# Shaping a nanobody against a Methylocella cupin

The target is a cupin domain-containing protein from Methylocella sp. Its binding site consists mostly of loops, with a few strand and helix residues.

Target sequence: MIRAAAFVTLCALCTSPALAVEMVRLPDGAAAKYAPAPASLPKGTLLATIQGDPSKPGPFALRIKFPPHTVVAPHTHSADETLTIFSGVLRHEMGEKLDMAAGEKVGAGGFVYLPANMPHSVWTEDEPVELQVTGTGPFGLNYVNPADDPSKTH

Starting nanobody: QVQLQESGGGLVQPGGSLRLSCAASGRTSNNYRAGWFRQAPGKGREFVASISSDGDYTDYTDSVKGRFTISRDNAKNTMYLQMNNLKPEDTATYYCARAGLGQPLKTVEDADHWGQGTQVTVSS

Computed backbone of the complex, before any changes:
């Protein structure tokens, strides 16, 4: 005397791929692999991808080296941005206008969190700057004035 | 500084296959998303496919899903588009593109570099 078969989970094993986040370790920062940054950043900028890929959905970590006298014109990101300064002093200003007489100084150990789509600019003075950016992609780099995009000067 | 050059276009019959290549030269970096756009005569340039810098995340426009496969070989600085089961509506100039920092490469504005294009013609 068998009861009607329980409605077994009809789940056809159509599980979405689990978000398998692998451990990333970089015990020595000197091992970071810097290369020329994409042309949307000023010439001479170096970039290392530490974790993930800023063009994909999901977490990422980048390291950036800016030469002295480098300006990233007012821009927004499509995602929240967290900056941590490793060395040098980064100038940072909120807003759609660049005023290099203003702006705050953010030195080693300094931290800035920026919500998505909030305009800001950064620049370096006589010293290079190394920093780390973390966020969840896609990150995007969108200049307030398209003419300021170094990749589109023709 | 960076130059992108497409190759592998041509004339093919419906149902046929082609493989496009996009070779990057000059000052290159593999730290970016890359992809293919196409432009039919009299139309705007439209997204076809893109691939992440490490090759493990791809995206396709709906009309090519299951027929086209994008891939890359970073040691050769080359990206590929394998096009199978080609249809007359796939006739276009195909352009390779490289994304700006963090861009998903869904629109022409997302690209910071373009190739010169290669013609694909699917007859009748």
């Amino acid at each position: 005397m068998i009861r009607a078969a329980a409605f077994v989970t009809l789940c056809a094993l159509c599980t979405s791929p689990a978000l398998a986040v692998e451990m990333v370790r970089l015990p020595d920062g000197a091992a970071a692999k810097y290369a020329p940054a994409p042309a949307s950043l000023p010439k001479g900028t170096l970039l290392a991808t530490i974790q993930g890929d800023p063009s994909k959905p999901g977490p990422f970590a980048l390291r950036i080296k800016f030469p002295p006298h480098t300006v990233v014109a007012p821009h927004t990101h499509s995602a929240d941005e967290t900056l941590t300064i490793f060395s040098g002093v980064l100038r940072h200003e909120m807003g759609e206008k660049l005023d290099m007489a203003a702006g705050e100084k953010v030195g080693a150990g300094g931290f800035v969190y920026l919500p998505a789509n909030m305009p800001h600019s950064v620049w370096t003075e006589d010293e290079p700057v190394e920093l780390q950016v973390t966020g969840t992609g896609p990150f995007g780099l969108n200049y307030v004035n398209p003419a300021d995009d170094p990749s589109k000067t023709h | 500084q960076v130059q992108l050059q497409e190759s592998g276009g041509g004339l093919v019959q419906p149902g046929g296959s082609l493989r496009l290549s996009c070779a990057a030269s000059g000052r290159t970096s593999n730290n970016y998303r890359a992809g293919w756009f196409r432009q039919a005569p009299g139309k705007g340039r439209e997204f076809v496919a893109s691939i992440s810098s490490d090759g493990d995340y791809t995206d396709y426009t709906d009309s090519v899903k299951g027929r086209f496969t994008i891939s890359r070989d970073n040691a050769k600085n080359t990206m590929y588009l394998q096009m199978n089961n080609l249809k007359p509506e796939d006739t276009a100039t195909y352009y390779c593109a490289r994304a700006g920092l963090g861009q998903p490469l869904k629109t022409v504005e997302d690209a910071d570099h373009w190739g010169q294009g290669t013609q694909v013609t699917v007859s009748s």

All structures and outcomes here are computed rather than measured, so real binding may differ. Numbering runs sequentially along each chain, without an antibody scheme, and residues belong to the binder unless marked as the target's. Each step alters the baseline, the best design so far, and its swaps carry forward only if the prediction improves.

## Step 1

Tyr57 in CDR2 rests against target Lys56 and Pro57. Leu101 in CDR3 nestles among target Pro38, Leu41 and Leu141, while its backbone hydrogen-bonds to target Ser40 and Leu141. Is p.Tyr57Trp with p.Leu101Met a gain, a loss or a wash?

Prediction: A large loss, with no reliable binding pose. The larger ring or the more flexible methionine may fit poorly.

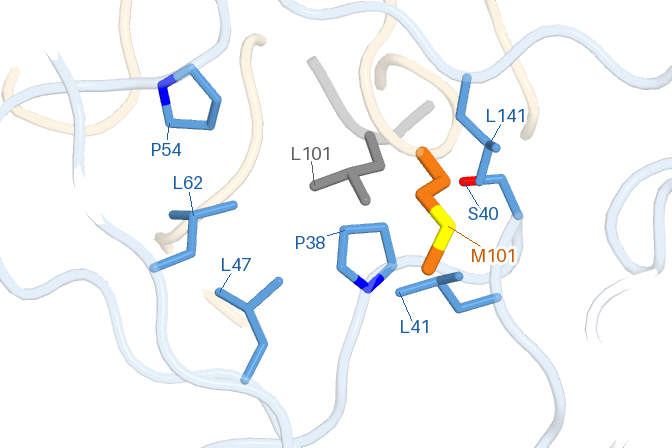
p.Leu101Met overlaid on the baseline pose near target Pro38, Leu41 and Leu141, with the old side chain gray, the new orange and target residues blue. Only one of the repeated predictions is pictured each time, with dashes for its possible hydrogen bonds; the text goes by what most predictions agree on, which may be fewer bonds.

## Step 2

Asp56 in CDR2 forms a salt bridge with target Lys56, and Leu101 occupies its hydrophobic patch. Does p.Asp56Gly with p.Leu101Phe outperform the baseline?

Prediction: No, it falls far short and cannot be placed with confidence. Lost charge pairing, aromatic bulk or both could be responsible.

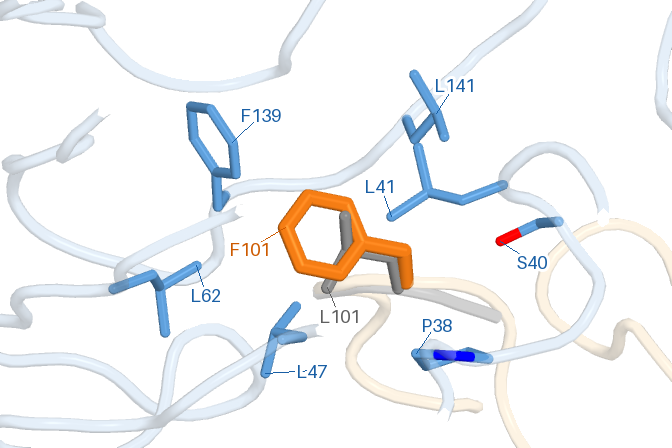
p.Leu101Phe among target Pro38, Leu41, Phe139 and Leu141.

## Step 3

Asp56 and Tyr57 both contact target Lys56. Might p.Asp56Gly with p.Tyr57Phe bind more poorly?

Prediction: Yes, much poorer binding is expected. The pose is uncertain even with Leu101 intact, suggesting that CDR2's charge, hydroxyl or loop shape matters.

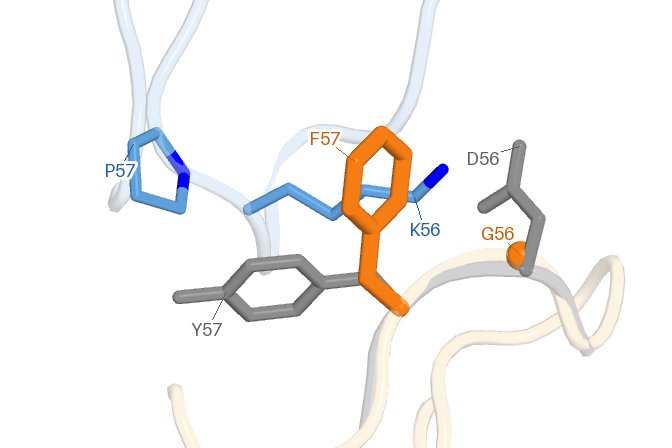
p.Asp56Gly and p.Tyr57Phe overlaid beside target Lys56 and Pro57.

## Step 4

Asp56 pairs with target Lys56, while Leu101 meets nonpolar side chains. Does p.Asp56Thr with p.Leu101Glu damage the interface?

Prediction: Yes, binding likely suffers badly, and no dependable pose emerges. Threonine cannot form the salt bridge, and burying glutamate among leucines is probably costly.

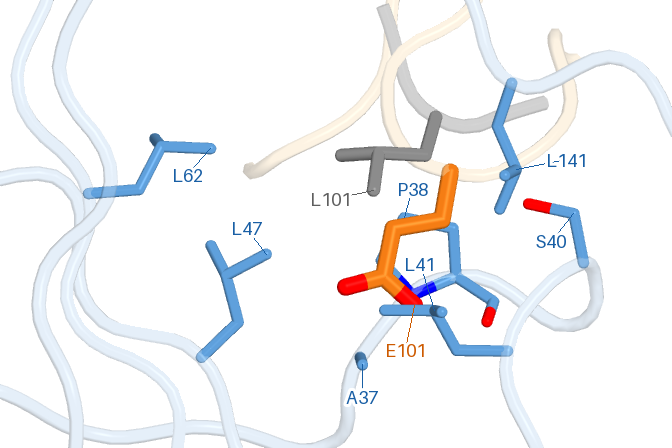
p.Leu101Glu superimposed near target Pro38, Leu41 and Leu141.

## Step 5

Asp54 in CDR2 also pairs with target Lys56, despite lying near target Asp53. Gly102 in CDR3 hydrogen-bonds, backbone to backbone, with target Phe139 and Gly140. A quick check on p.Asp54Trp with p.Gly102Thr: gain, loss or wash?

Prediction: A large loss, leaving the pose unresolved. An acidic partner for the lysine disappears, and a side chain at position 102 may hold the backbones apart.

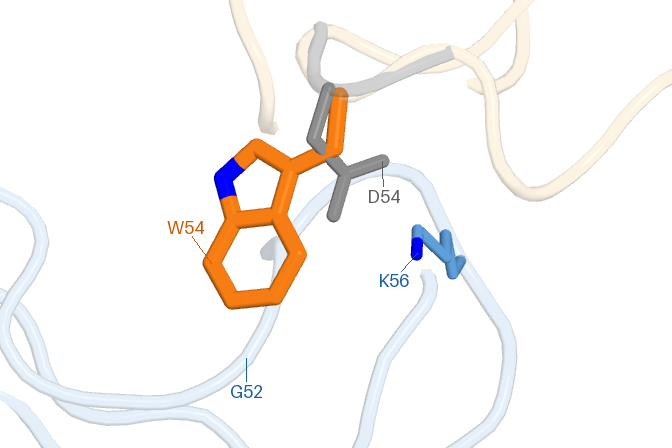
p.Asp54Trp overlaid near target Gly52 and Lys56.

## Step 6

Asn31 in CDR1 leans on target Leu47, and Gly100 in CDR3 grazes target Ser40. Is it fair to say that p.Asn31Ser with p.Gly100Arg beats the baseline?

Prediction: No, it fares far worse and finds no convincing pose. Serine may offer too little contact, or arginine may crowd CDR3.

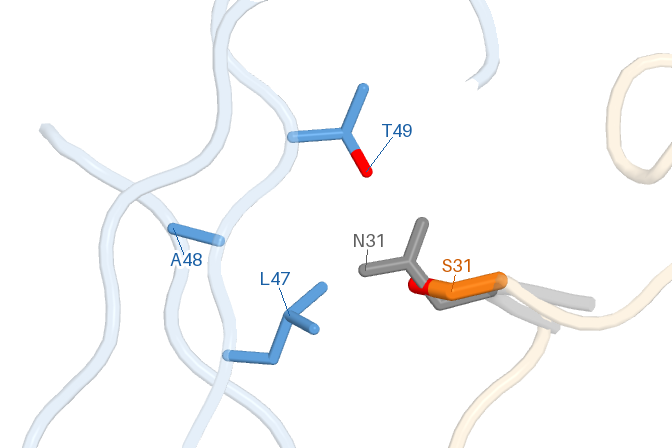
p.Asn31Ser superimposed beside target Leu47, Ala48 and Thr49.

## Step 7

Arg33 in CDR1 touches target Ser55, and Ser52 in CDR2 lies against target Lys56. Should p.Arg33Lys with p.Ser52Tyr be expected to weaken binding?

Prediction: Yes, severely, with no trustworthy placement. Tyrosine may be too large for serine's space, while lysine keeps arginine's charge but lacks its flat end group.

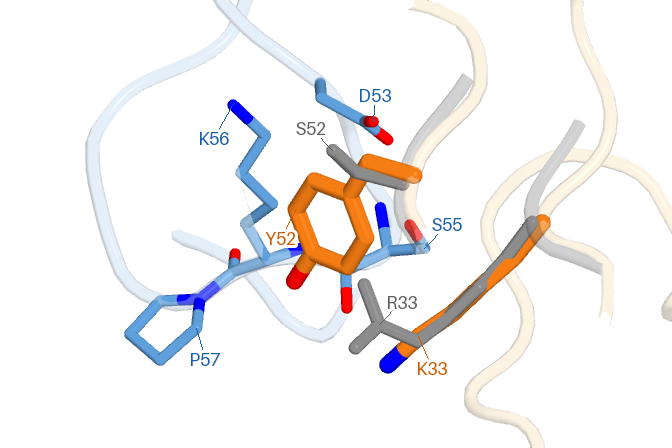
p.Arg33Lys and p.Ser52Tyr overlaid near target Asp53, Ser55 and Lys56.

## Step 8

Tyr57 covers target Lys56 and Pro57, and Gly102 hugs the target backbone. Would p.Tyr57Leu with p.Gly102Arg harm the interface?

Prediction: Yes, binding likely suffers greatly, and the pose is unreliable. As in step 5, there may be room only for glycine, though losing the aromatic ring could also matter.

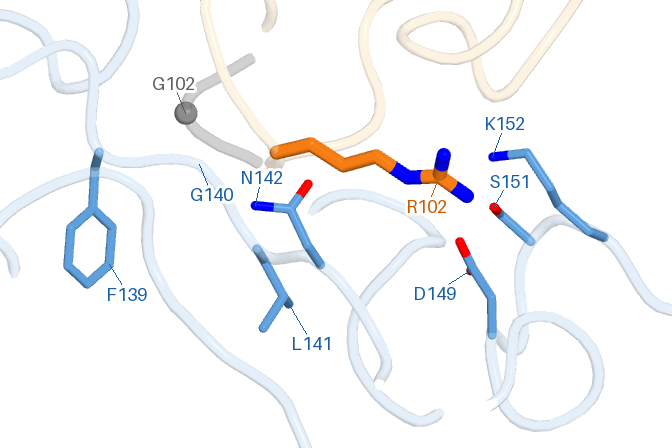
p.Gly102Arg superimposed near target Phe139, Gly140 and Asp149.

## Step 9

Tyr32 in CDR1 has no consistent target contact, while Ser53 in CDR2 hydrogen-bonds to target Asp53. Is p.Tyr32Asp with p.Ser53Ala a gain, a loss or a wash?

Prediction: A gain, and both swaps enter the baseline. Asp32 just brushes target Pro38, as Ala53 does target Asp53. Asp112 in CDR3 gains a hydrogen bond to the backbone of target Ser40 but approaches the like-charged target Asp149. The serine's bond seems dispensable, although these mixed changes do not clearly explain the gain.

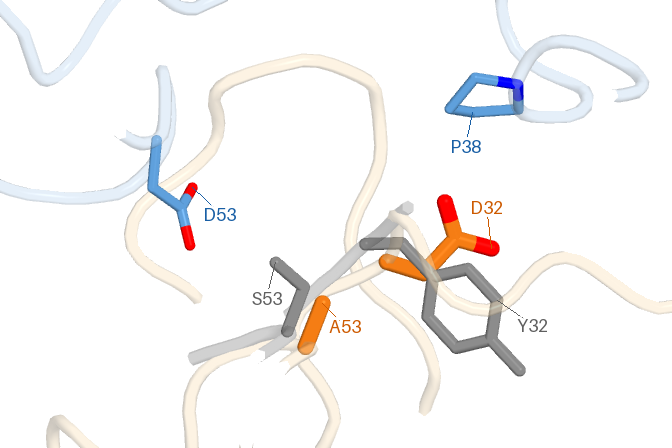
p.Tyr32Asp and p.Ser53Ala with target Pro38 and Asp53.

## Step 10

Asn31 contacts target Leu47, whereas Ala99 in CDR3 has no lasting contact. Does p.Asn31Val with p.Ala99Gly outperform the baseline?

Prediction: Yes, and both swaps are kept. Val31 meets target Pro38, Leu47 and Pro54, while Gly99 stays unengaged. Arg27 reaches target Ala39, and the Ala53 backbone bonds to target Asp53 and Ser55, but Leu101 lets go of target Pro38, Ser40 and Leu41. Valine plausibly suits this nonpolar surface better than asparagine or serine, though the glycine may contribute.

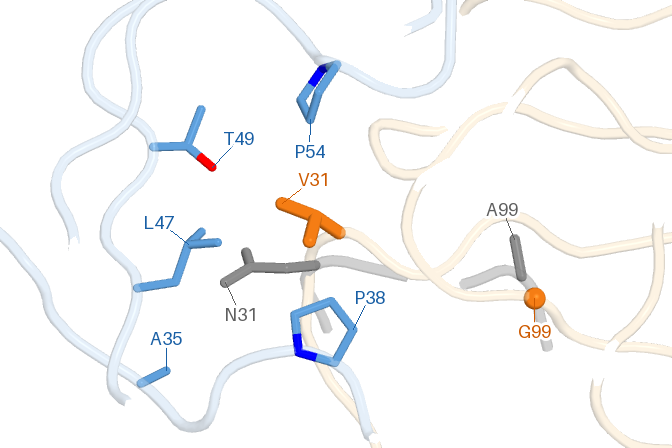
p.Asn31Val and p.Ala99Gly with target Pro38, Leu47 and Pro54.

## Step 11

Ser29 in CDR1 hydrogen-bonds to the backbone of target Pro36 and touches target Ala37 and Pro38. Leu101 now sits against target Pro54, Phe139, Gly140 and Leu141. Might p.Ser29Thr with p.Leu101Trp bind more poorly?

Prediction: Yes, far poorer binding is expected, without a settled pose. The patch may prefer leucine's size and shape, although every replacement has come with another swap.

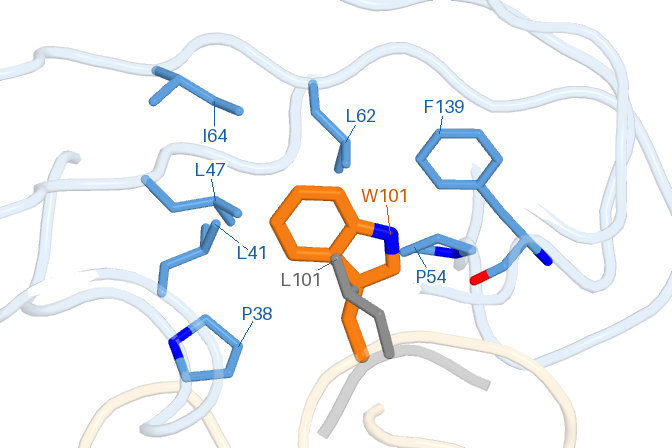
p.Leu101Trp among target Pro38, Leu41, Pro54 and Phe139.

## Step 12

Neither Ala34 in CDR1 nor Asp110 in CDR3 consistently touches the target. Does p.Ala34Met with p.Asp110Glu damage the interface?

Prediction: No, it likely benefits binding, and both swaps join the baseline. Neither new residue engages the target, but Leu101 regains target Pro38, Ser40 and Leu41. Ser29 loses its bond to target Pro36, Ala53 its bond to target Asp53, and Val31 its contact with target Pro54. The benefit may arise indirectly, through loop positioning.

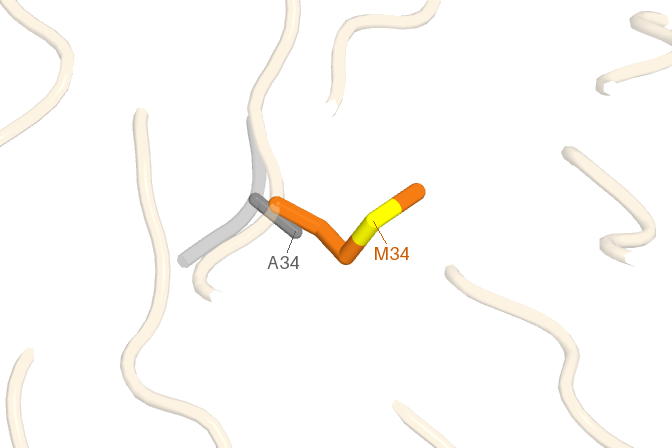
p.Ala34Met, with no target residue close enough to draw.

## Step 13

Thr28 in CDR1 skims target Pro36. Gln103 in CDR3 touches target Gly140 and hydrogen-bonds to target Asn142 and the backbone of target Leu141. For p.Thr28Ile with p.Gln103His: gain, loss or wash?

Prediction: A large loss. His103 keeps glutamine's contacts, Ile28 has no stable partner, and Arg27 shifts from target Ala39 to target Pro36. These modest changes do not explain the drop.

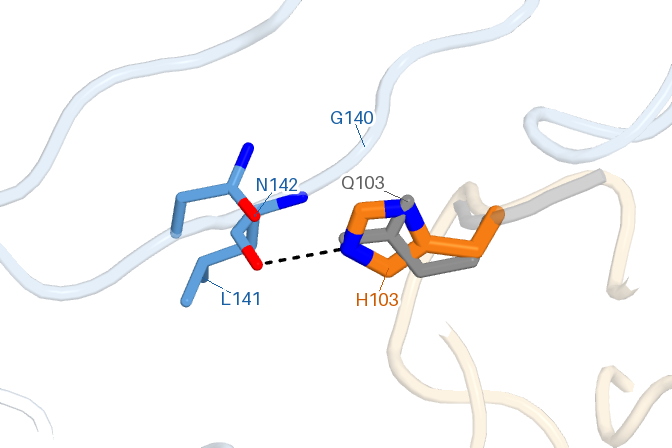
p.Gln103His beside target Gly140, Leu141 and Asn142.

## Step 14

Asp32 lightly touches target Pro38, and Gln103 bonds to target Leu141 and Asn142. Does p.Asp32Met with p.Gln103His improve on the baseline?

Prediction: No, it does far worse, even though Asp54 no longer sits close to the like-charged target Asp53. Met32 makes no regular contact, and His103 lacks the bond to target Asn142. Histidine may be an imperfect substitute for flexible glutamine, but step 13 loses with that bond intact.

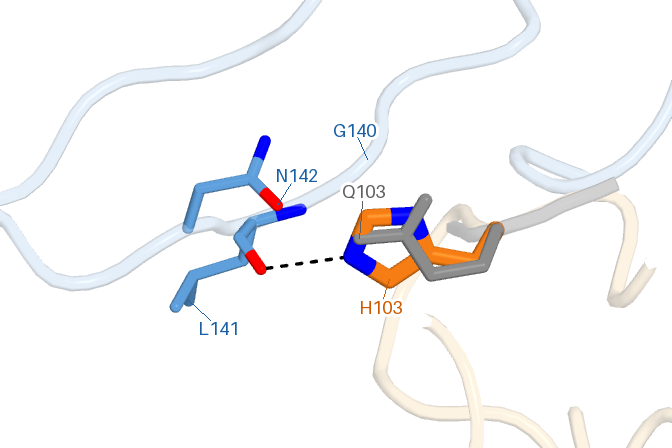
p.Gln103His with target Gly140, Leu141 and Asn142.

## Step 15

Arg98 in CDR3 only grazes target Ala39, while Gln103 lies along target Gly140 to Asn142. Might p.Arg98Asp with p.Gln103His weaken binding?

Prediction: Yes, poorer binding is expected. Asp98 has no steady contact, His103 retains both hydrogen bonds, and Asp112 bonds to target Ser151 while nearing the like-charged target Asp149. Histidine is the common suspect in three losses, but it is never tested alone.

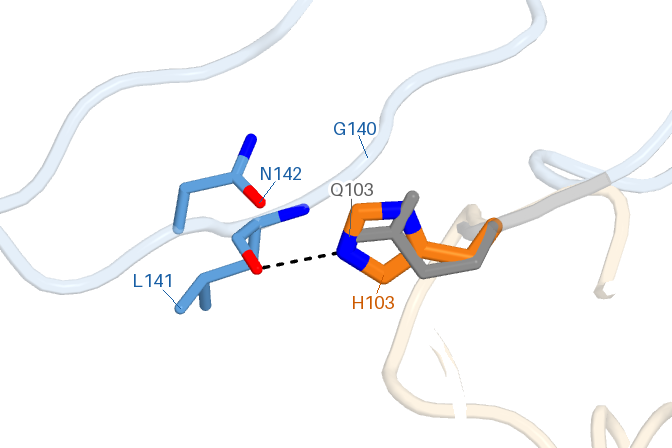
p.Gln103His near target Gly140, Leu141 and Asn142.

## What the target wants

The best design comes from step 12 and is predicted to bind far better than the start, with a confidently modelled interface. It carries p.Asn31Val, p.Tyr32Asp, p.Ala34Met, p.Ser53Ala, p.Ala99Gly and p.Asp110Glu.

Final nanobody: QVQLQESGGGLVQPGGSLRLSCAASGRTSNVDRMGWFRQAPGKGREFVASISADGDYTDYTDSVKGRFTISRDNAKNTMYLQMNNLKPEDTATYYCARGGLGQPLKTVEEADHWGQGTQVTVSS

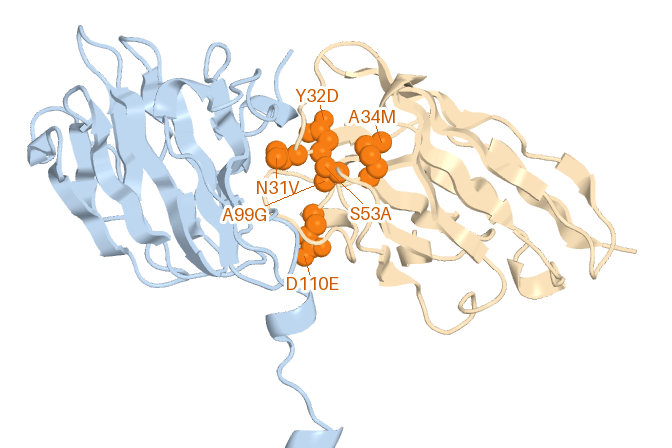
The final complex, with the target pale blue, the binder pale orange and the changed side chains as orange spheres.

The predictions favor a CDR3 with leucine at 101 against target Pro38, Leu41 and Leu141, glycine at 102 for close backbone pairing, and glutamine at 103 bonding to target Leu141 and Asn142. In CDR2, they favor surrounding target Lys56 with acidic Asp54 and Asp56, small Ser52 and aromatic Tyr57.

Predicted gains come around this core, from pairs that include a small hydrophobic residue at 31 or change positions with little direct contact. Because swaps always come in twos, individual preferences remain inferences. The predictions weigh against removing the acids that pair with target Lys56, adding bulk at 52, 100 or 102, and replacing Tyr57, Leu101 or Gln103, even with similar side chains.